# Design review: a nanobody against a Vibrio phosphatase domain protein

The target is a phosphotyrosine protein phosphatase I domain-containing protein from Vibrio.

Target sequence: MDVTPIKVLFVCVKKGVRAAIAKAIVEQKSNGMIQATCSGFEPGPTPPVIIEELSNVLDVSITSESKTVFQYKKNDEDFDYVVTLCDKVSHEQCHMFIECVDVVCSHVPNRLHWTIPNLANALELTGNERTLFVKKVVEQINLKVMQLLEIVEAKKLKEPASY

Starting nanobody (VHH), numbered sequentially along the chain: QVQLVESGGGLVQAGGSLRLSCAASGRTSGILNMGWFRQAPGKEREFVAVVQVSSGRTDYAHSVKGRFTISRDNAKNTVYLQMNSLKPEDTAVYYCAVASPGRDLWVKFYWGQGTQVTVSS

Predicted structure:
């Protein structure tokens, strides 16, 4: 049996809020199979109202405090997967962001790129519309996390354990 | 802390060529990649091309592959966009962009003011 967790680095194009959602979901669902780390890339505001909505939806504390992907590279930390989160249908410069992460993390064998809406888009909404938007983003991340778990589970079943 | 100065835009007939330049100055030692975006009237800004500083790798939007070439002069922190076989659909304001980390390692995207390219039929 392989007891070593798969290490996953989630990288948001922004300050790491979407990555923190992914980490929280993975910690709830992976049974210790995945050790997840969240990180950011571009500085910017993290509106408290969005953090509060997310914390209620996820029933855990979501923080806006994260390290950049470059801090993990500087510390020479190893990961099995790097997963980017970026909103390709809005103004997040995903092509430039993904290129940077692919170079910075070129030593990581598995690199995935997820299209996830920017939660700052909820700031133009109020009441139930804002809550629904936030829930939909959480569900999109949840779907992607479940797909990742299937990939990781399949890999663990195929690889011989070291005894 | 990065300043971008674009040049080379103008009016050209369909089938013609233009070469855009973008010179980066200021704190340029940490630039990760440099690229071009464009925005036509009434449309969202769209990706055109990118070059990675460390490797020289390039990537292009599908609509410009084979017609446009991005290149970089490493000594001068200048990126170029050679645009051949221009079509009226290429009419847009073209923006230079760079991604560069600050001292705190957070990355900013810096943008030029844009240069107009107009392709007449």
């Amino acid at each position: 049996m392989d007891v070593t967790p798969i290490k996953v680095l989630f990288v948001c194009v922004k300050k790491g809020v979407r990555a923190a959602i992914a980490k929280a979901i993975v910690e709830q669902k992976s049974n210790g199979m995945i050790q997840a780390t969240c990180s950011g890339f571009e500085p910017g505001p993290t509106p408290p109202v969005i953090i509060e909505e997310l914390s209620n939806v996820l029933d855990v504390s979501i923080t806006s405090e994260s390290k950049t992907v470059f801090q993990y590279k500087k510390n020479d930390e190893d990961f099995d997967y790097v997963v980017t989160l970026c909103d390709k249908v809005s103004h997040e410069q995903c092509h430039m962001f993904i290129e940077c992460v692919d170079v910075v993390c070129s030593h990581v064998p598995n690199r995935l790129h997820w299209t996830i809406p920017n939660l700052a888009n909820a700031l133009e909404l109020t009441g139930n519309e804002r809550t629904l938007f936030v829930k939909k983003v959480v569900e999109q991340i949840n779907l992607k996390v479940m797909q990742l778990l299937e990939i990781v589970e399949a890999k663990k079943l195929k690889e011989p354990a070291s005894y | 802390q990065v300043q971008l100065v674009e040049s080379g835009g103008g009016l050209v007939q369909a089938g013609g060529s233009l070469r855009l330049s973008c010179a980066a100055s200021g704190r340029t030692s940490g630039i990760l990649n440099m690229g071009w975006f464009r925005q036509a009237p009434g449309k969202e800004r769209e990706f055109v091309a990118v070059v990675q500083v460390s490797s020289g790798r390039t990537d292009y939007a599908h609509s410009v592959k084979g017609r446009f070439t991005i290149s970089r002069d490493n000594a001068k922190n200048t990126v170029y966009l050679q645009m051949n076989s221009l079509k009226p659909e290429d009419t847009a304001v073209y923006y230079c962009a760079v991604a560069s980390p600050g001292r705190d390692l957070w990355v900013k995207f810096y943008w030029g003011q844009g240069t107009q390219v107009t392709v007449s039929s």

Everything said here about structures and binding outcomes comes from computational prediction, not from measurement.

## 1. Q52R and L105G

Grafting Q52R and L105G onto the starting design loosens its predicted grip on the target. In the binder's CDR2, Arg52 keeps the contact Gln52 makes with target Val103 and adds a salt bridge to target Glu99. In CDR3, Gly105 gives up the packing of Leu105 against target Phe70 and Gln71. Binder Pro101 gains contact with Phe70, but binder Leu32 loses it, and binder Lys108 leaves target Pro43. The lost packing may outweigh the new charge pair. The starting design remains the current lead.

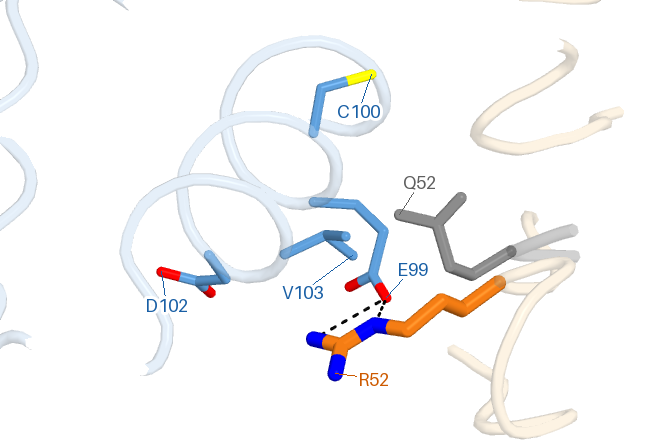
Q52R, with the old side chain in gray, the new one in orange, and target Glu99, Cys100, Asp102 and Val103 in blue. Only one of the repeated predictions is pictured each time, with dashes for its possible hydrogen bonds; the text follows the consensus of the predictions, so the two can differ.

## 2. A99G and W106Y

Predicted binding under A99G and W106Y is severely impaired. In the current lead's CDR3, Ala99 only grazes target Met96 and Cys100, whereas Trp106 lies across target loop residues Lys15, Gly40, Phe41, Glu42, Pro43 and Thr68. The variant has no reliable bound model. Tyrosine may be too small to cover that surface, and glycine may make CDR3 more flexible.

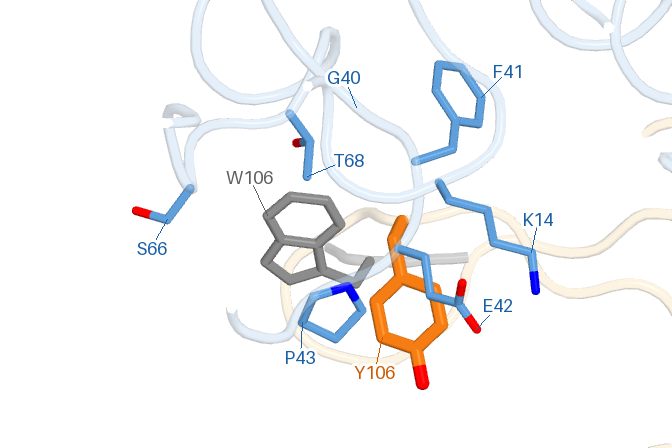
W106Y beside target Gly40, Phe41, Glu42, Pro43 and Thr68.

## 3. Q52E and F109N

The binder carrying Q52E and F109N is predicted to fall far short of the current lead. Its placement is uncertain, so only the old contacts offer clues. Binder Phe109, in CDR3, rests against target Phe41, Glu42, Gln93 and Met96, which a small, polar asparagine probably cannot span. Binder Glu52 may also bring an unwelcome negative charge near target Glu99.

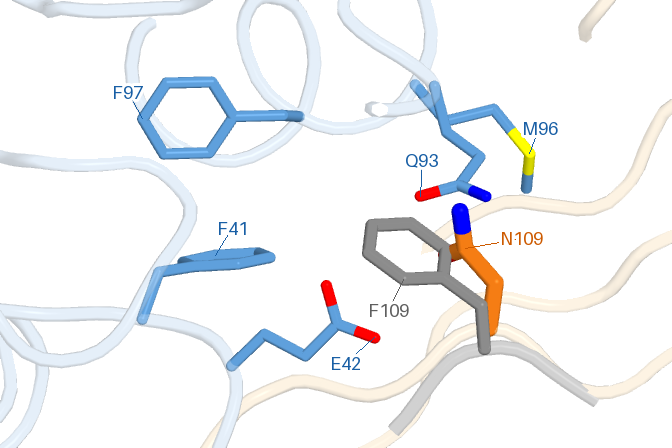
F109N, overlaid on the earlier design's pose, with target Phe41, Glu42, Gln93, Met96 and Phe97.

## 4. D59H and W106T

The D59H and W106T variant shows much poorer computed binding. Replacing Asp59 in CDR2 removes a like charge near target Glu99, which might help in principle. Threonine at binder position 106, however, offers the target loops little of tryptophan's broad, flat surface. That loss plausibly dominates, although no dependable complex emerges to confirm it.

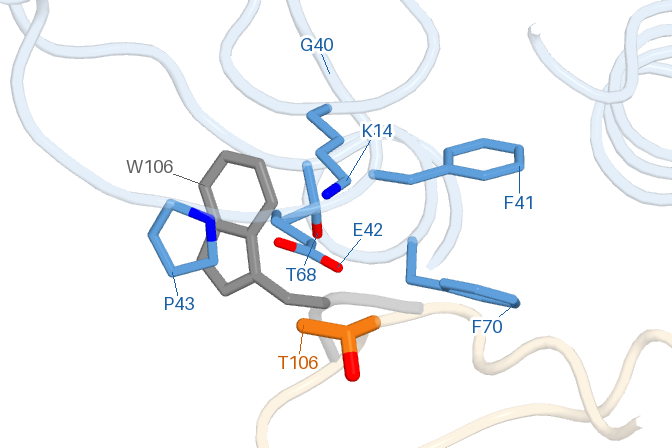
W106T near target Gly40, Phe41, Glu42, Pro43 and Thr68.

## 5. L105W and K108T

L105W and K108T are predicted to make the nanobody a tighter binder. Where binder Leu105 meets target Phe70 and Gln71, Trp105 meets Phe70 and reaches Lys74, a turn further along the helix. An indole suits both an aromatic neighbour and the aliphatic stem of a lysine. Binder Thr108 keeps only a trace of the contact between Lys108 and target Pro43. The mutations are not tested separately, and both carry forward in the new lead.

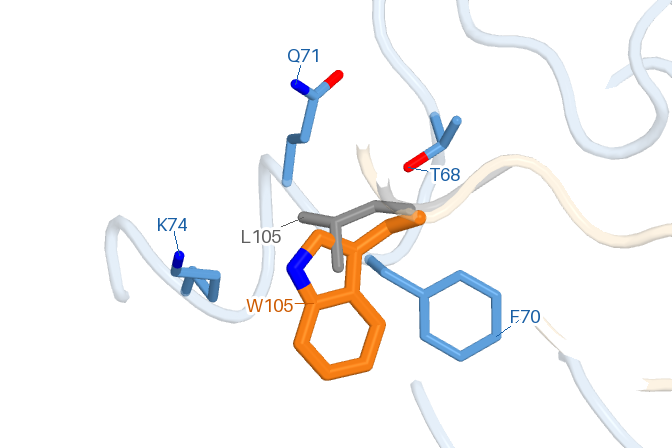
L105W with target Thr68, Phe70, Gln71 and Lys74.

## 6. V50E and D104Y

For modelled binding, V50E and D104Y are very harmful. In the current lead, Val50 of CDR2 lightly touches target Met96 and Glu99, and Asp104 of CDR3 skims target Thr68 and Gln71. The variant cannot be placed with confidence. Repulsion between binder Glu50 and target Glu99 is one possible cause, and the bulky tyrosine could also disturb CDR3.

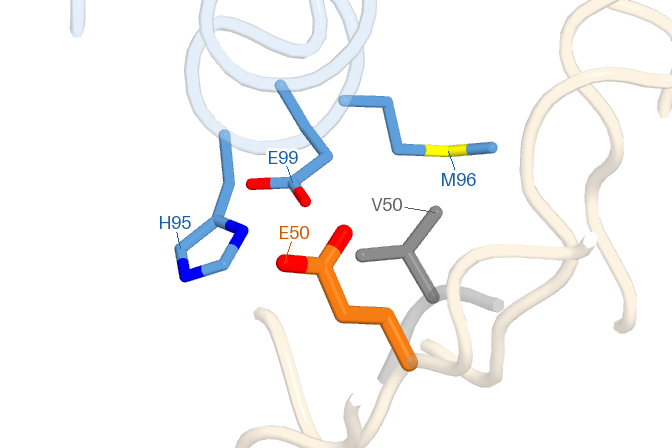
V50E beside target His95, Met96 and Glu99.

## 7. V50N, D59G and V98S

Adding V50N, D59G and V98S to the current lead weakens its predicted hold. Binder Asn50 only brushes target His95 and Glu99, and binder Ser98, like the valine before it, hardly reaches target Met96. Binder Gly59 removes the like charge near Glu99 but makes no lasting contact. Meanwhile, binder Phe109 loses its packing against Met96, which suggests that these peripheral residues help position their neighbours.

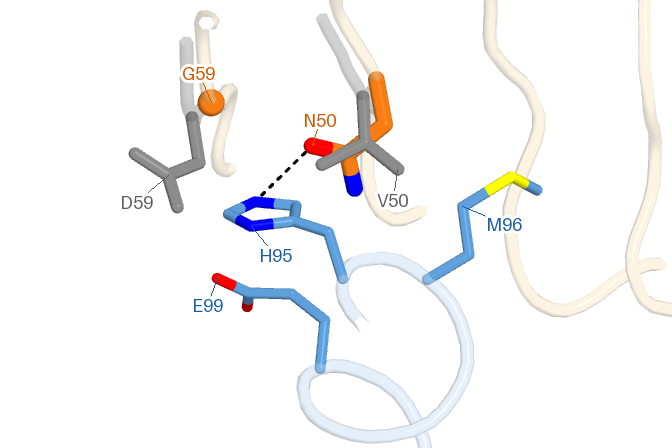
V50N and D59G with target His95, Met96 and Glu99.

## 8. V98I and V107I

Under V98I and V107I, computed binding drops sharply. In the current lead's CDR3, Val107 forms a backbone-to-backbone hydrogen bond with target Phe41 and nestles against both Phe41 and Phe70, while Val98 is marginal to the interface. Each mutation adds only a methylene group, yet no convincing bound arrangement remains. Space may be tight at either position.

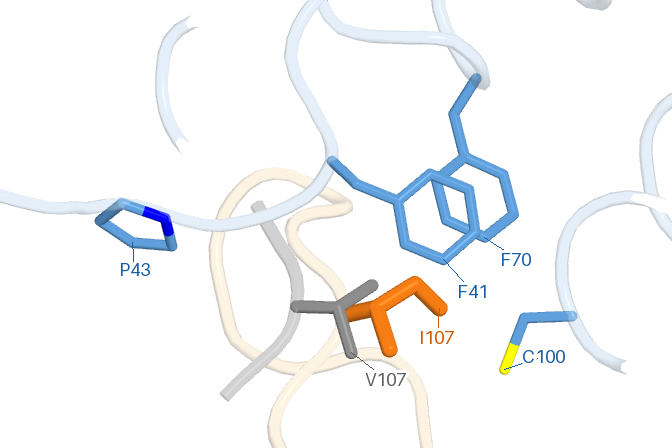
V107I among target Phe41, Pro43, Phe70 and Cys100.

## 9. R103P, W106Y and T108K

With R103P, W106Y and T108K, the binder is expected to underperform the current lead by a wide margin. Binder Arg103 has no stable target contact, and T108K restores the starting residue near target Pro43. The new contacts cannot be read reliably, but proline may distort CDR3, and tyrosine again shrinks the ring system facing the target loops.

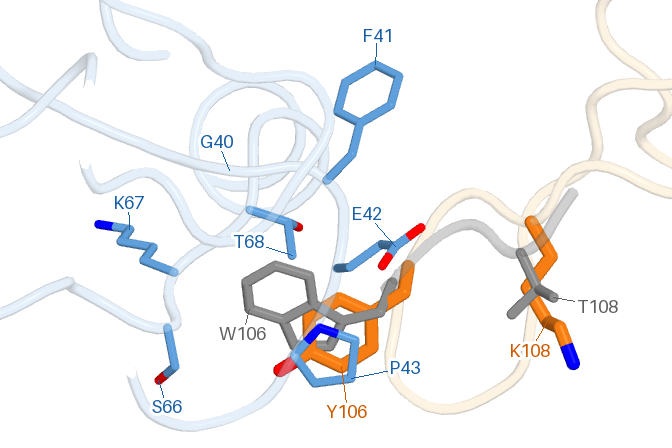
W106Y and T108K with target Gly40, Phe41, Glu42, Pro43 and Thr68.

## 10. L32R, S54G and V98K

The L32R, S54G and V98K variant shows far weaker predicted binding. Leu32 in CDR1 normally sits against target Phe70 and Cys100, while binder Ser54 and Val98 just graze target Val103 and Met96, respectively. No trustworthy pose is found. Two long, charged side chains are probably a poor match for these nonpolar surroundings.

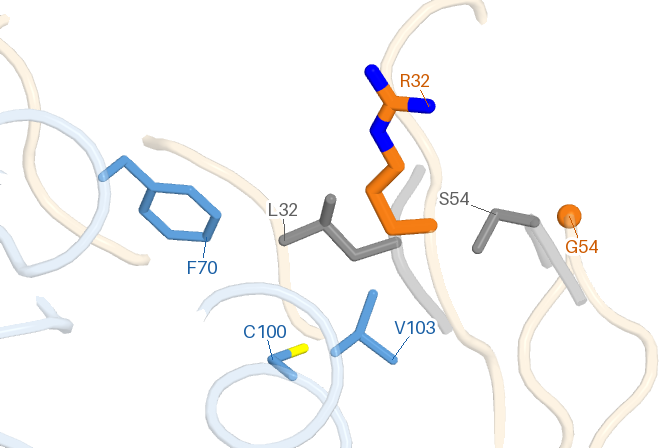
L32R and S54G, overlaid on the earlier design's pose, with target Phe70, Cys100 and Val103.

## 11. R57N and F109L

R57N and F109L are predicted to make a much looser binder. Arg57 in CDR2 has only a glancing contact with target Glu99, but Phe109 of the current lead engages target Phe41, Glu42, Gln93, Met96 and Phe97. The variant's binding mode is unresolved. Since leucine is also hydrophobic, the site may need the size and flatness of a ring, though the lost arginine charge could contribute.

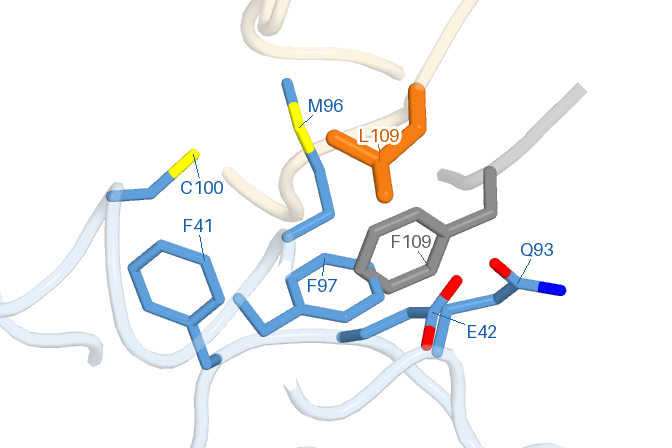
F109L among target Phe41, Glu42, Gln93, Met96 and Phe97.

## 12. V98W and W106E

V98W and W106E are strongly detrimental to computed binding. The binder exchanges its broad Trp106 contact for a carboxylate that would lie near target Glu42, and gains considerable bulk at position 98, close to target Met96. Repulsion and crowding are both plausible, but the modelled complex is too uncertain to show either.

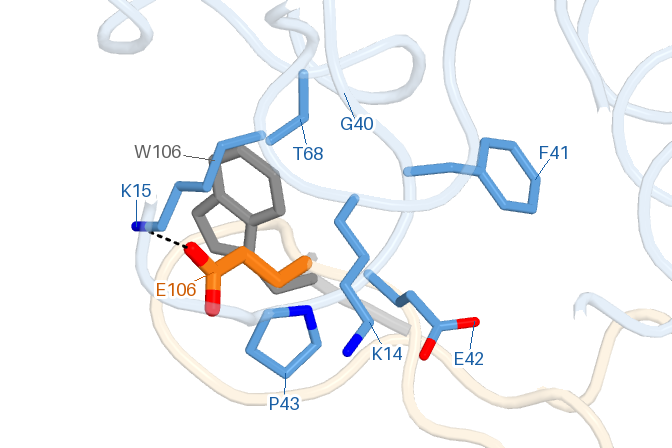
W106E near target Lys14, Lys15, Phe41, Glu42 and Pro43.

## 13. D104Y and F109H

Introducing D104Y and F109H greatly loosens the current lead's predicted grip. Histidine keeps a ring at binder position 109, but a smaller, more polar one that may fit poorly against target Phe41, Met96 and Phe97. There is no settled pose, and D104Y also occurs in variant 6, so it may share the responsibility.

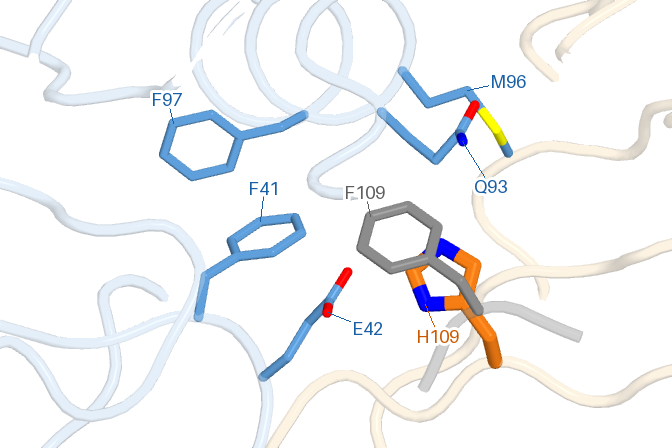
F109H with target Phe41, Glu42, Gln93, Met96 and Phe97.

## 14. Q52H and V53W

Predicted binding under Q52H and V53W is improved. In CDR2, His52 retains the glutamine's contact with target Val103 and both packs against and hydrogen-bonds to target Glu99. Binder Asn33 also gains a hydrogen bond to Glu99, and binder Asp59 no longer lies close to it, so this carboxylate appears better accommodated. Binder Trp105 loses target Lys74. Neither valine nor tryptophan at binder position 53 contacts the target steadily, so any contribution there is probably indirect. Both mutations join the current lead.

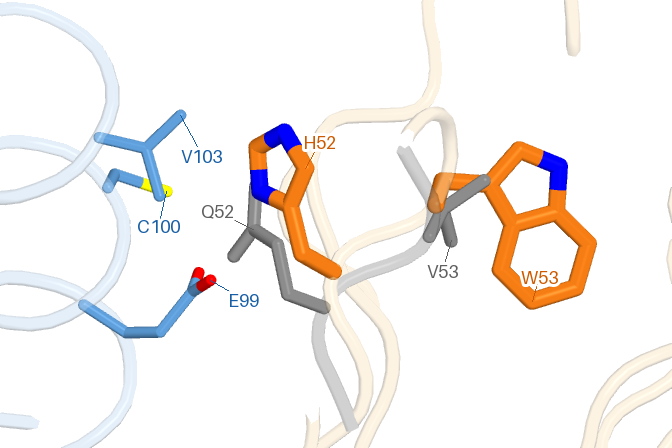
Q52H and V53W with target Glu99, Cys100 and Val103.

## 15. S55Q, P101L and T108Q

The binder carrying S55Q, P101L and T108Q outperforms the current lead in modelled binding. In CDR3, Leu101 adds a hydrophobic contact with target Phe70 where proline has no steady one, and the longer Gln108 rests on target Pro43, which threonine scarcely reaches. In CDR2, Gln55 comes just within reach of target Val103. Binder Trp105 gains a backbone hydrogen bond to target Thr68 and packing against Gln71 and Lys74, while binder Phe109 loses target Phe97. Fuller CDR3 packing may explain the gain, and all three mutations carry forward.

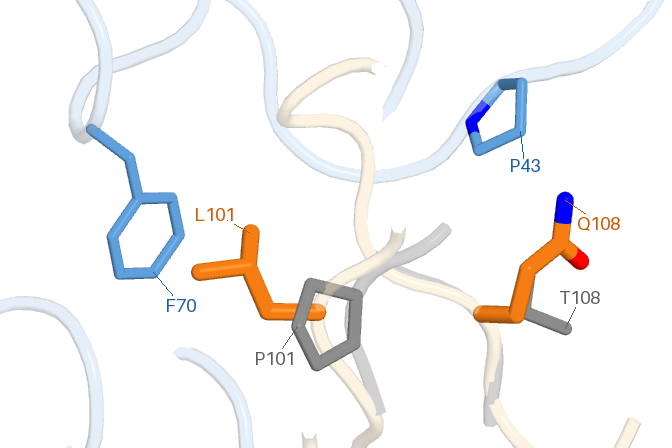
T108Q and P101L with target Pro43 and Phe70.

## 16. W106F and V107F

The W106F and V107F variant shows much poorer predicted binding. Binder Phe106 keeps most of the tryptophan's partners but loses target Lys15 and Gly40. Binder Phe107 preserves the valine's contacts and adds target Phe97 and Cys100, and binder Ala99 settles against target Met96. However, binder Gln108 leaves target Pro43, and binder Phe109 leaves target Phe41 and Glu42. The new contacts seem to come at the expense of the hold on this target loop.

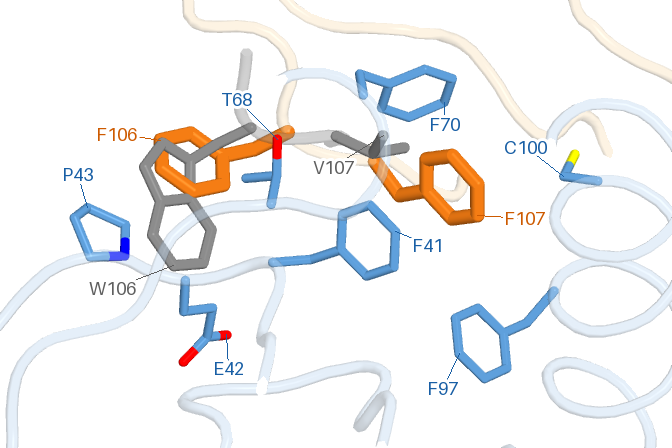
W106F and V107F with target Phe41, Glu42, Pro43, Phe70, Phe97 and Cys100.

## 17. R57F, W105L and V107K

R57F, W105L and V107K are expected to make the nanobody a far looser binder. In the current lead, Arg57 merely skims target Val103, whereas Trp105 lies along target Phe70, Gln71 and Lys74. Leucine would cover less of that helix, and binder Lys107 would put a charge between target Phe41 and Phe70. Without a credible pose, both explanations are inferences.

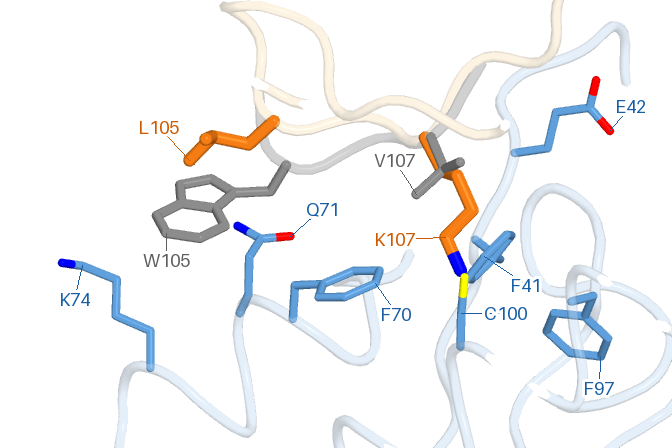
V107K and W105L, overlaid on the earlier design's pose, with target Phe41, Phe70, Gln71 and Lys74.

## 18. W105Y, W106V and F109T

For predicted binding, W105Y, W106V and F109T are highly damaging. Three aromatic CDR3 side chains shrink together, and two lose their rings. This probably strips away much of the packing around target Phe41, Phe70 and Met96, and the variant finds no well-defined position on the target.

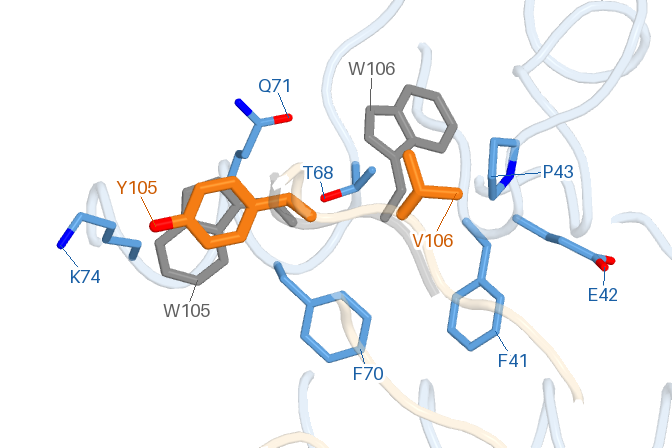
W106V and W105Y, overlaid on the earlier design's pose, with target Phe41, Pro43, Thr68, Phe70 and Lys74.

## Final design and what the target wants

The best design is variant 15, which carries Q52H, V53W, S55Q, P101L, L105W and K108Q relative to the start. It is predicted to bind far better than the starting nanobody, with a confidently modelled interface.

Final sequence: QVQLVESGGGLVQAGGSLRLSCAASGRTSGILNMGWFRQAPGKEREFVAVVHWSQGRTDYAHSVKGRFTISRDNAKNTVYLQMNSLKPEDTAVYYCAVASLGRDWWVQFYWGQGTQVTVSS

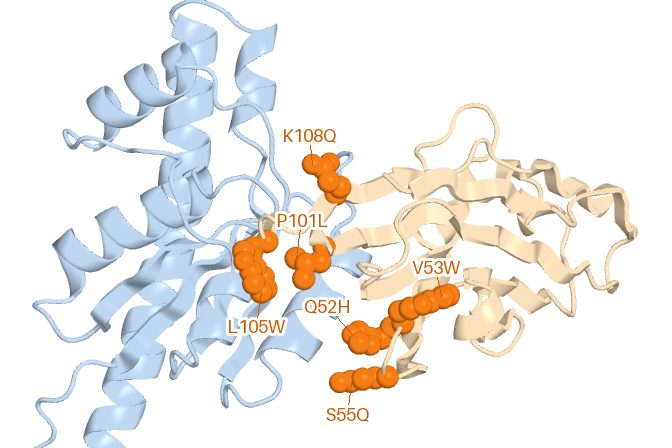
The whole final complex, with the target in pale blue, the binder in pale orange and side chains that differ from the start as orange spheres.

The predictions favor a CDR3 that grips the target loop around Phe41 with a broad aromatic at Trp106, a compact hydrophobic residue at Val107 and a nonpolar ring at Phe109. Every variant altering one of these binder positions fares far worse, even with conservative replacements, although each carries more than one mutation.

The predicted gains lie around this core. Target Phe70 and its helix suit hydrophobic side chains such as binder Leu32, Leu101 and Trp105, and target Pro43 suits one long enough to reach it, such as binder Gln108. Target Glu99 appears to favor hydrogen-bond donors nearby, here binder Asn33 and His52. Binder Asn33, Phe37 and Ala97 surround target Met96, while framework Phe47 and Trp111 meet target His95 and Gln93, respectively.

The predictions argue against shrinking the binder's CDR3 aromatics, enlarging its Val107, or putting charged or polar residues at its hydrophobic positions 32, 50 and 98. They also disfavor gaining a salt bridge or an extra ring contact at the cost of existing packing around target Phe41 and Phe70.